# Side-chain swaps in a minibinder against MESH1

This site on guanosine-3',5'-bis(diphosphate) 3'-pyrophosphohydrolase MESH1 poses a problem of mixed chemistry: its helices present leucines and other nonpolar side chains among lysines, arginines and a glutamate. A helical minibinder has to cover the greasy surface while leaving those charges paired or in water. All structures and binding outcomes here come from computation, with nothing measured.

Target sequence: MGSEAAQLLEAADFAAHKHRQQRRKDPEGTPYINHPIGVARILTHEAGITDIVVLQAALLHDTVEDTDTTLDEVELHFGAQVRRLVEEVTDDKTLPKLERKRQQVEQAPHSSPGAKLVKLADKLYNLRDLNRCTPTVFSTLSSKLLHDIRQSS

Starting binder: SSEESNKKLLKLMRKAKKEHNKYIAFLEEVLKSFPKNSPEYKKEDIDIIQKQLEFELEVKDILVPVVPEKERKEYEKEFKQKIKEYKEFVKKYQ

Predicted complex (target, then binder):
């Protein structure tokens, strides 16, 4: 118990540091760390996931994609299993967006169960983030609507 | 086990599918209402919203690739139906 709690805190602390200058693209500029924590929370609270490797990968899943973190650094701190999951869920940003989506479609049937869980939880989190806005008055919410749409792309 | 893992995946997939349908319905409602209710919205904003909706409908959502194999064909069929419904909606109101 304490060992797994320490492992979760180590991954969360690492991600919080790596994302310390990063903000969500919402108008309030929410600290980015809320996203990987929220993704891990979906896995524990809504999917009943207890696998520490999957939960650490969820906490770290954007560190390589969005920061100067490398896969070798992830492996050094969290081991090869976590590195493999993070690698599976990291897009190749050198490719155009449509090509990245095409690769996601081709590779998804072959993703490990853990990678599929992280990807689904990530998508669920982002969709809920987009859906928090249910405006009936467009002028009052126009900036937030356009921001939410831009963040989804 | 493989069966338990698929069960957890399916649970998350169903929740994500529900949220995705809400997002698509919201974008459709904005487009339907936009000229009537939004004198301060610009044509560029309408184009952004329309392009986003076309993207979500035309390029299969990441959800299709990550669903369990048993459920993939049903999910793809539902998405194809939504694309057809969207294209008919656009014809009707443009």
């Amino acid at each position: 118990m304490g060992s797994e709690a320490a492992q979760l805190l180590e991954a969360a602390d690492f991600a919080a540091h790596k994302h310390r200058q990063q903000r969500r693209k919402d108008p309030e500029g929410t600290p980015y760390i809320n996203h990987p924590i929220g993704v891990a929370r979906i896995l524990t609270h809504e999917a009943g996931i207890t696998d520490i490797v999957v939960l650490q990968a969820a906490l770290l899943h954007d560190t390589v994609e969005d920061t100067d973190t490398t896969l070798d650094e992830v492996e050094l701190h969290f081991g090869a299993q976590v590195r493999r999951l993070v690698e599976e869920v990291t897009d190749d940003k050198t490719l155009p967006k449509l090509e990245r989506k095409r690769q996601q479609v081709e590779q998804a049937p072959h993703s490990s169960p853990g990678a599929k869980l992280v990807k689904l939880a990530d998508k669920l989190y982002n969709l809920r983030d987009l859906n928090r806005c249910t405006p009936t008055v467009f002028s009052t919410l126009s900036s937030k609507l356009l921001h939410d749409i831009r963040q989804s792309s | 086990s493989s069966e338990e893992s698929n069960k957890k995946l399916l649970k998350l997939m169903r929740k994500a599918k529900k949220e995705h349908n809400k997002y698509i319905a919201f974008l459709e409602e904005v487009l339907k209402s936009f000229p009537k209710n939004s004198p301060e919205y610009k044509k560029e904003d309408i184009d952004i919203i329309q392009k986003q909706l076309e993207f979500e409908l035309e390029v299969k959502d990441i959800l299709v690739p990550v669903v369990p194999e048993k459920e993939r064909k049903e999910y793809e069929k539902e998405f194809k139906q939504k694309i057809k419904e969207y294209k008919e909606f656009v014809k009707k109101y443009q």

Each trial makes one or two swaps in the incumbent, the best design so far, and is compared with it.

## Glu19Gln/Gln52Ile

Binder Glu19 lies against target Leu124, Leu127 and Arg128 and hydrogen-bonds to Asn131, while binder Gln52 touches target Ile149 and hydrogen-bonds to Ser152. The Glu19Gln/Gln52Ile variant shows reduced predicted binding. In a shifted pose, Gln19 keeps only the packing and Ile52 merely grazes target Phe138. The lost hydrogen bonds may be responsible, though neither swap is isolated.

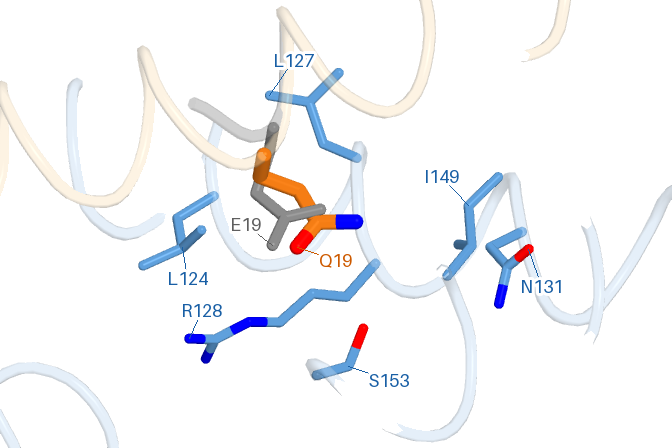
Glu19Gln, with the old side chain gray, the new one orange, and target residues including Leu124, Leu127, Arg128 and Asn131 blue. These views use one predicted model apiece and draw its polar contacts as dashes; the text goes by what most predictions agree on, which may be fewer bonds.

## Tyr23Glu/Asp61Glu

Binder Tyr23 rests on target Leu130, and binder Asp61 forms a salt bridge with target Lys123. Adding Tyr23Glu/Asp61Glu should make binding weaker. The binder moves, and both glutamates only skim the target. Losing the ring's packing, the salt bridge or both could explain this.

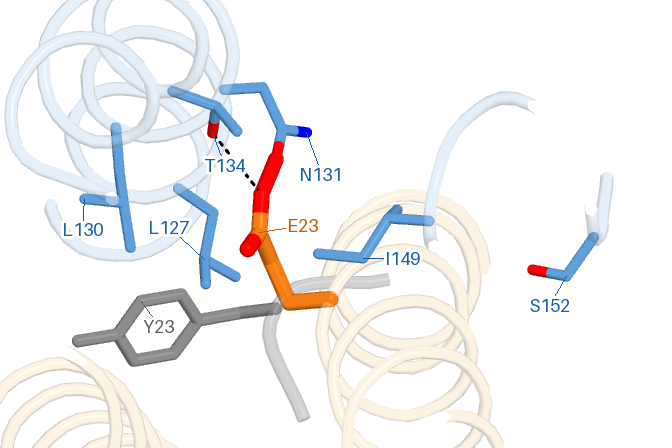
Tyr23Glu beside target Leu130, Asn131 and Thr134.

## Asp61Ala

Asp61Ala removes the binder carboxylate paired with target Lys123. The likely effect is that binding gets neither stronger nor weaker. Ala61 makes no lasting contact, so this salt bridge appears dispensable.

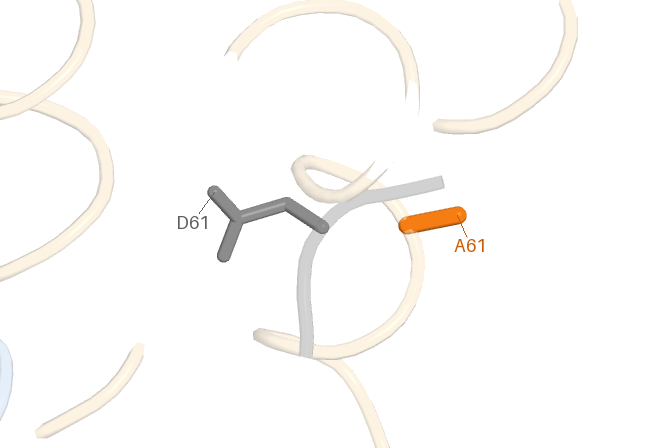
Asp61Ala, with the old binder overlaid on the new pose and no target residue close enough to draw.

## Tyr23Met

Tyr23Met replaces the binder ring on target Leu130 with a flexible nonpolar chain. With it, the binder is predicted to grip about the same. Met23 reaches target Leu130 and Asn131 in an altered pose, suggesting that packing here needs no ring.

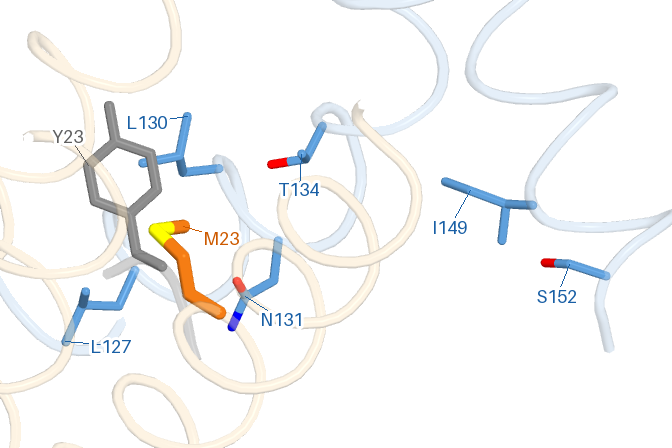
Tyr23Met near target Leu130 and Asn131.

## Tyr41Asp

Binder Tyr41 leans on target Ser142. The Tyr41Asp variant shows essentially unchanged computed binding. Asp41 finds no steady partner, so the old contact probably contributes little.

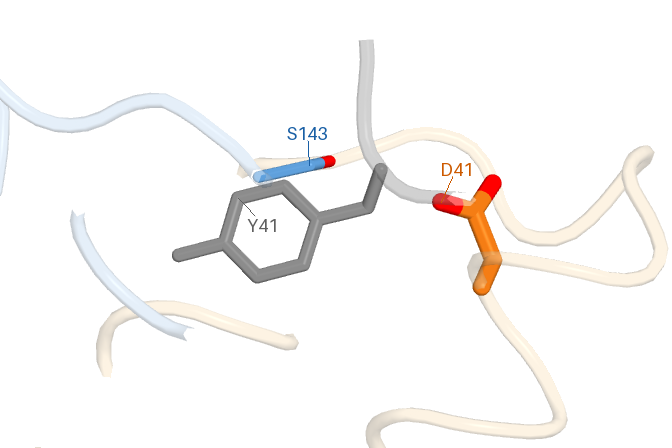
Tyr41Asp near target Ser143, with the old binder overlaid on the new pose.

## Ser5Asp

Binder Ser5, early in helix 1, just brushes target Pro113. Adding Ser5Asp should make binding no different. The pose adjusts, bringing Asp5 against Pro113 and binder Glu58 against target Lys101, contacts that seem too minor to matter.

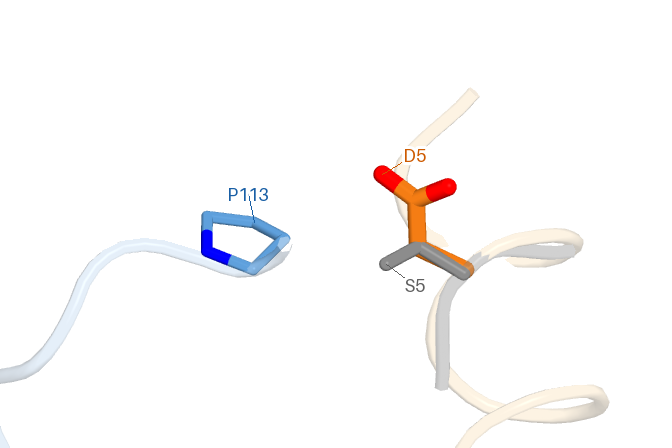
Ser5Asp beside target Pro113.

## Pro65Gly

Binder Pro65, in helix 2, sits against target Val105 and Ala108. Pro65Gly is expected to leave binding neither stronger nor weaker. Glycine gives up both contacts as the binder shifts, implying that they carry little weight.

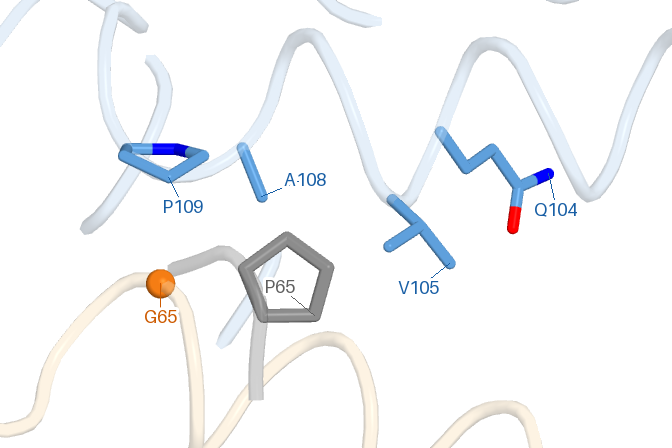
Pro65Gly near target Val105, Ala108 and Pro109.

## Glu40Asp

Binder Glu40 scarcely reaches target Ser139. With Glu40Asp, the modelled grip stays about the same. The shorter acid has no stable contact, and there is presumably little to lose.

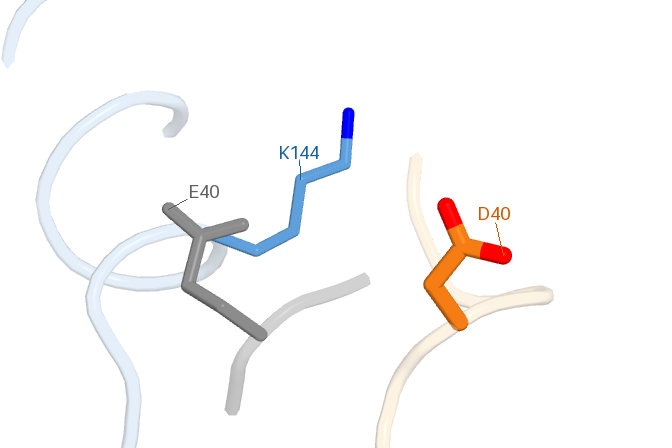
Glu40Asp near target Lys144, with the old binder overlaid on the new pose.

## Arg72Tyr

Binder Arg72, in helix 3, lies near another positive charge, target Lys116. The Arg72Tyr variant shows about the same predicted binding. The pose changes and Tyr72 stays off the target, so any repulsion relieved may be mild. The starting design remains the incumbent.

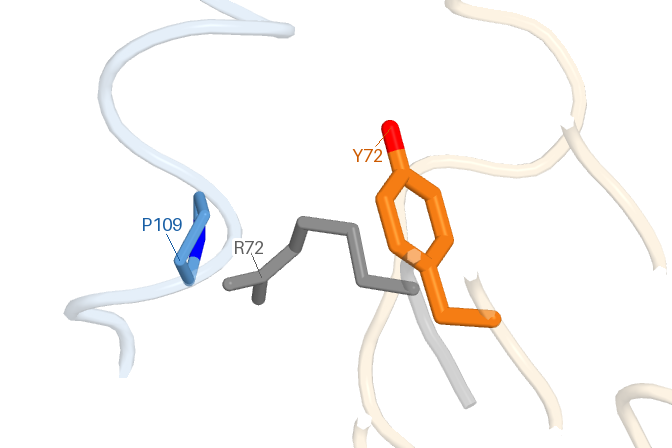
Arg72Tyr near target Pro109.

## Glu44Leu

Binder Glu44, in helix 2, has no persistent target contact. Adding Glu44Leu is predicted to make binding far tighter, and the variant becomes the incumbent.

Leu44 itself only grazes target Ile149, but the binder settles differently. Its Lys22 meets target Asn131, its Glu58 forms a salt bridge with target Lys123, and its Asp61 rests on target Pro109, while its Gln52 and Pro65 lose packing. Leucine's own contact cannot explain so large a gain; replacing the charge may favor the new pose.

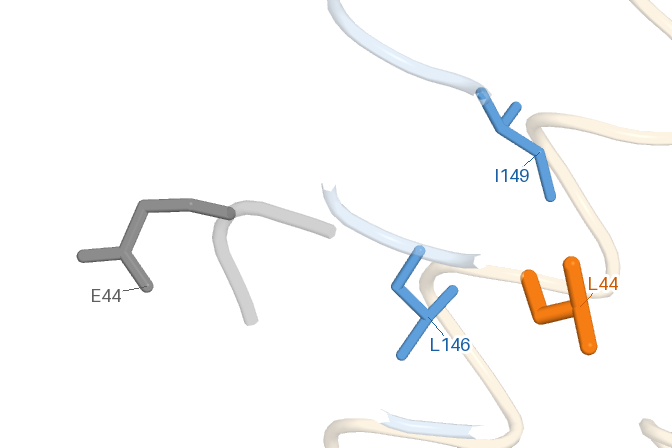
Glu44Leu near target Leu146 and Ile149, with the old binder overlaid on the new pose.

## Lys15Glu

Binder Lys15 touches target Leu124 and pairs with Glu46, but sits close to the target's positive Arg128. The expected effect of Lys15Glu is neither stronger nor weaker binding. Glu15 keeps the Leu124 contact and pairs with Arg128, apparently trading one salt bridge for an equivalent one.

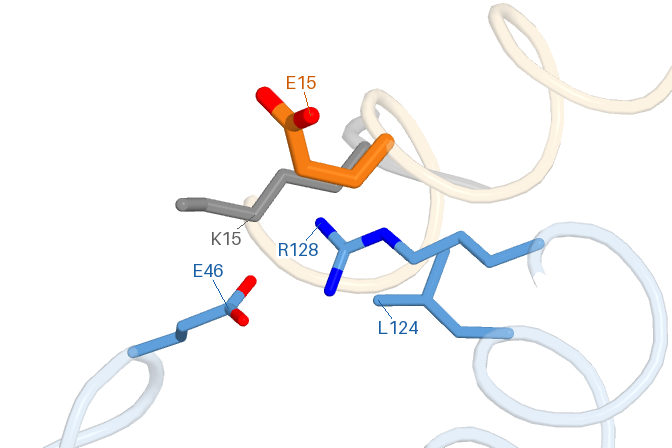
Lys15Glu among target Glu46, Leu124 and Arg128.

## Asp61Ala/Gln94Leu

Binder Asp61 now lies on target Pro109, and the terminal Gln94 has no steady partner. With Asp61Ala/Gln94Leu, the binder is predicted to grip better, and both swaps carry forward.

Ala61 stays on Pro109, Leu94 reaches target Leu98, and binder Phe79 and Ile83 close onto target Val105. Broader nonpolar contact plausibly helps. Asp61Ala alone is neutral in the starting design, but that pose differs, so the credit cannot be assigned.

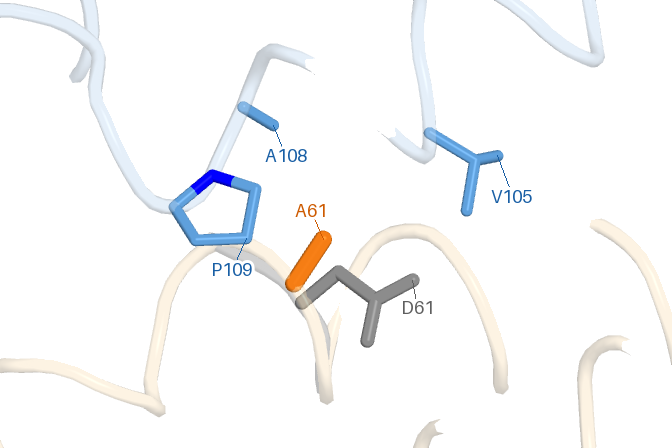
Asp61Ala beside target Val105, Ala108 and Pro109.

## Leu9Phe/Met13Tyr

Binder Leu9 contacts target Lys116 and Leu117, and binder Met13 contacts target Leu120. The Leu9Phe/Met13Tyr variant shows reduced modelled binding. Phe9 adds target Pro113, but Tyr13 hardly meets Leu120, and binder Lys8 loses its hydrogen bond to the backbone of target Gly48. One or both rings may be too bulky for helix 1 to seat well.

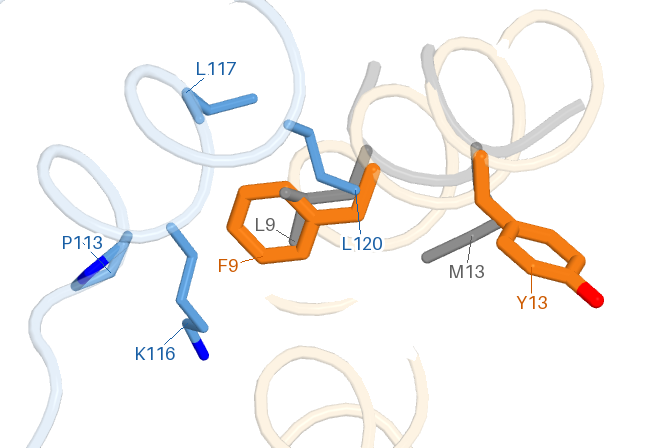
Leu9Phe/Met13Tyr near target Pro113, Lys116, Leu117 and Leu120.

## Met13Ala

Met13Ala trims the binder side chain on target Leu120 to a methyl group. Adding it should tighten predicted binding, and it joins the incumbent. Ala13 still touches Leu120, while binder Leu9, Ala16 and Phe55 gain packing against target Leu120, Leu124 and Leu127, respectively. A small residue probably lets the helices nestle closer to this leucine ridge.

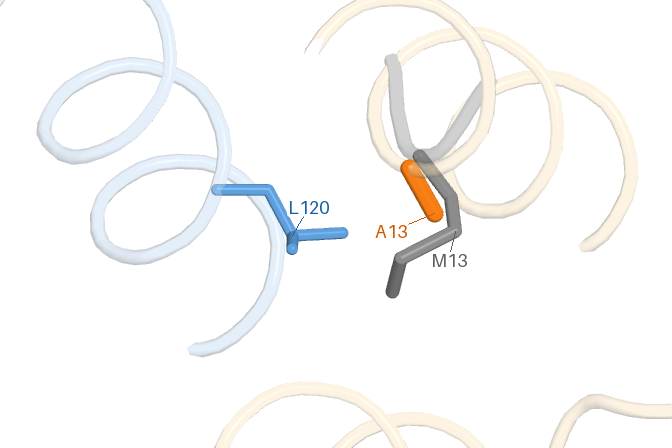
Met13Ala beside target Leu120.

## Lys15Leu/Ala16Ser

Binder Lys15 and Ala16 both touch target Leu124, with the lysine also paired to target Glu46. Lys15Leu/Ala16Ser is expected to make binding neither stronger nor weaker. Leu15 keeps Leu124, whereas Ser16 only skims the ridge. Relief of repulsion from target Arg128 may offset the lost contacts.

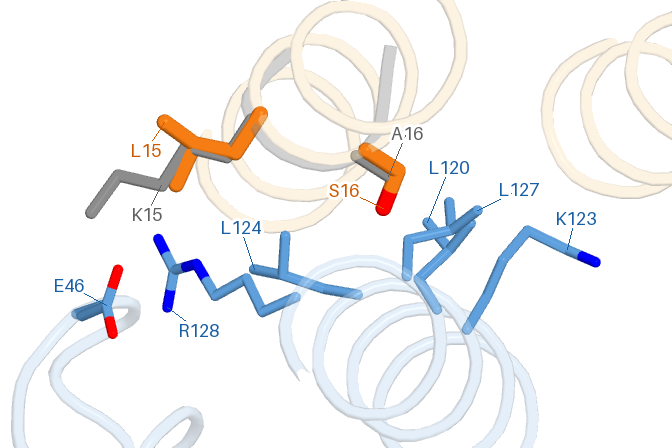
Lys15Leu/Ala16Ser near target Glu46, Leu124 and Arg128.

## Lys22Asn/Leu44Tyr

Binder Lys22 lies against target Asn131, while binder Leu44 now has no steady contact. With Lys22Asn/Leu44Tyr, the computed grip is about the same. Asn22 nearly loses Asn131, and Tyr44 rests on target Arg150. The effects may cancel, or position 44 may accept either bulky, uncharged residue.

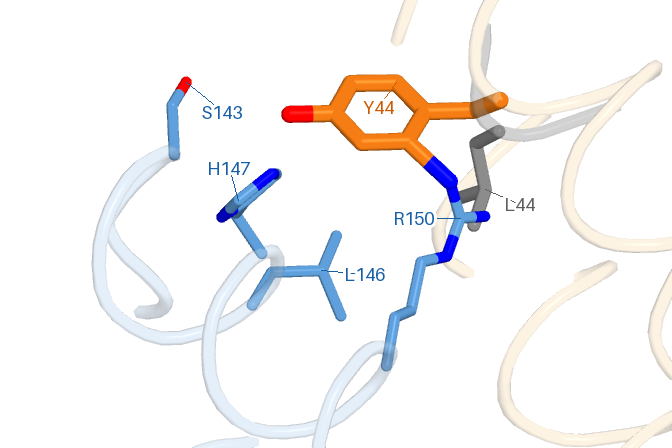
Leu44Tyr near target Leu146, His147 and Arg150.

## Leu12Tyr

Binder Leu12 fits against target Ala47 and Leu120. The Leu12Tyr variant shows reduced predicted binding. Tyr12 packs more widely and hydrogen-bonds to the target backbone at Ile42, Leu43 and Ala47. However, binder Ala13 and Ala16 leave the leucine ridge, and binder Glu19 loses its salt bridge to target Arg128. The ring seems to gain its contacts by propping up the rest of the helix.

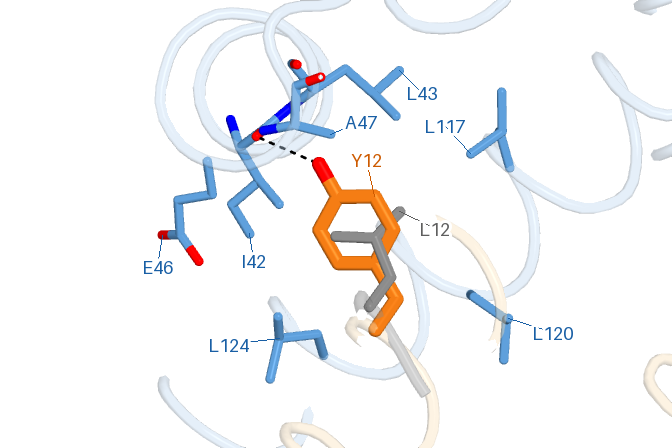
Leu12Tyr among target Ile42, Leu43, Ala47 and Leu120.

## Val30Met/Tyr86Asp

Binder Val30 touches target Phe138, and binder Tyr86 lies along target Lys101. Adding Val30Met/Tyr86Asp should make no real difference to binding. Met30 adds target Leu145 and Asp86 pairs with Lys101, but binder Glu58 loses its own bridge to that lysine, and binder Leu57 and Ile83 leave target Val105. Gains and losses appear to balance.

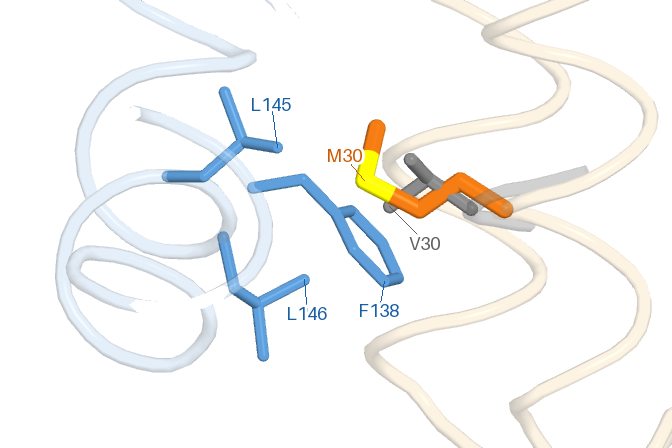
Val30Met near target Phe138, Leu145 and Leu146.

## Met13Ala/Glu44Leu/Asp61Ala/Gln94Leu

The best design overall carries these four swaps and is predicted to bind far better than the start, with a confidently modelled interface.

Final binder: SSEESNKKLLKLARKAKKEHNKYIAFLEEVLKSFPKNSPEYKKLDIDIIQKQLEFELEVKAILVPVVPEKERKEYEKEFKQKIKEYKEFVKKYL

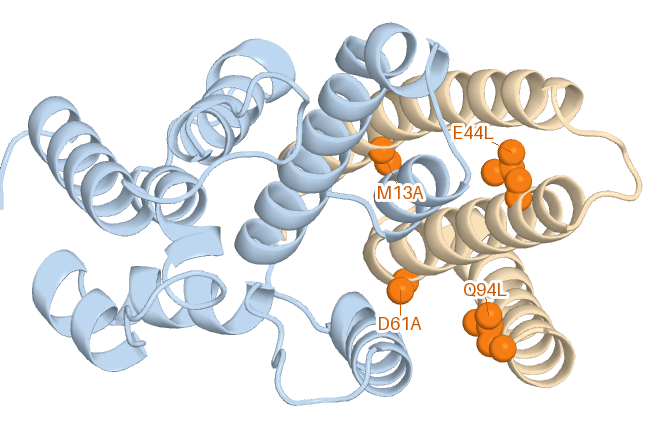
The final complex, with the target pale blue, the binder pale orange and side chains that differ from the start as orange spheres.

## What MESH1 wants from a binder

The predictions favor a compact nonpolar face on helix 1, with leucines at binder positions 9 and 12 and alanines at 13 and 16 covering target Leu117, Leu120 and Leu124. They disfavor tyrosine at 12 and the aromatic pair at 9 and 13. Further along, the models support keeping binder Glu19 for target Arg128 and Asn131, and tyrosine or methionine at 23 for target Leu130, although the losses at both positions come from double swaps.

The largest predicted gain comes from replacing the acid at binder position 44 with leucine, apparently through the pose. Alanine at 61 and leucine at 94 are favored together, with helices 2 and 3 covering target Leu98, Val105 and Pro109. Binder position 15 tolerates either charge. Extra contacts are best avoided when they cost neighboring residues their fit on the leucine ridge.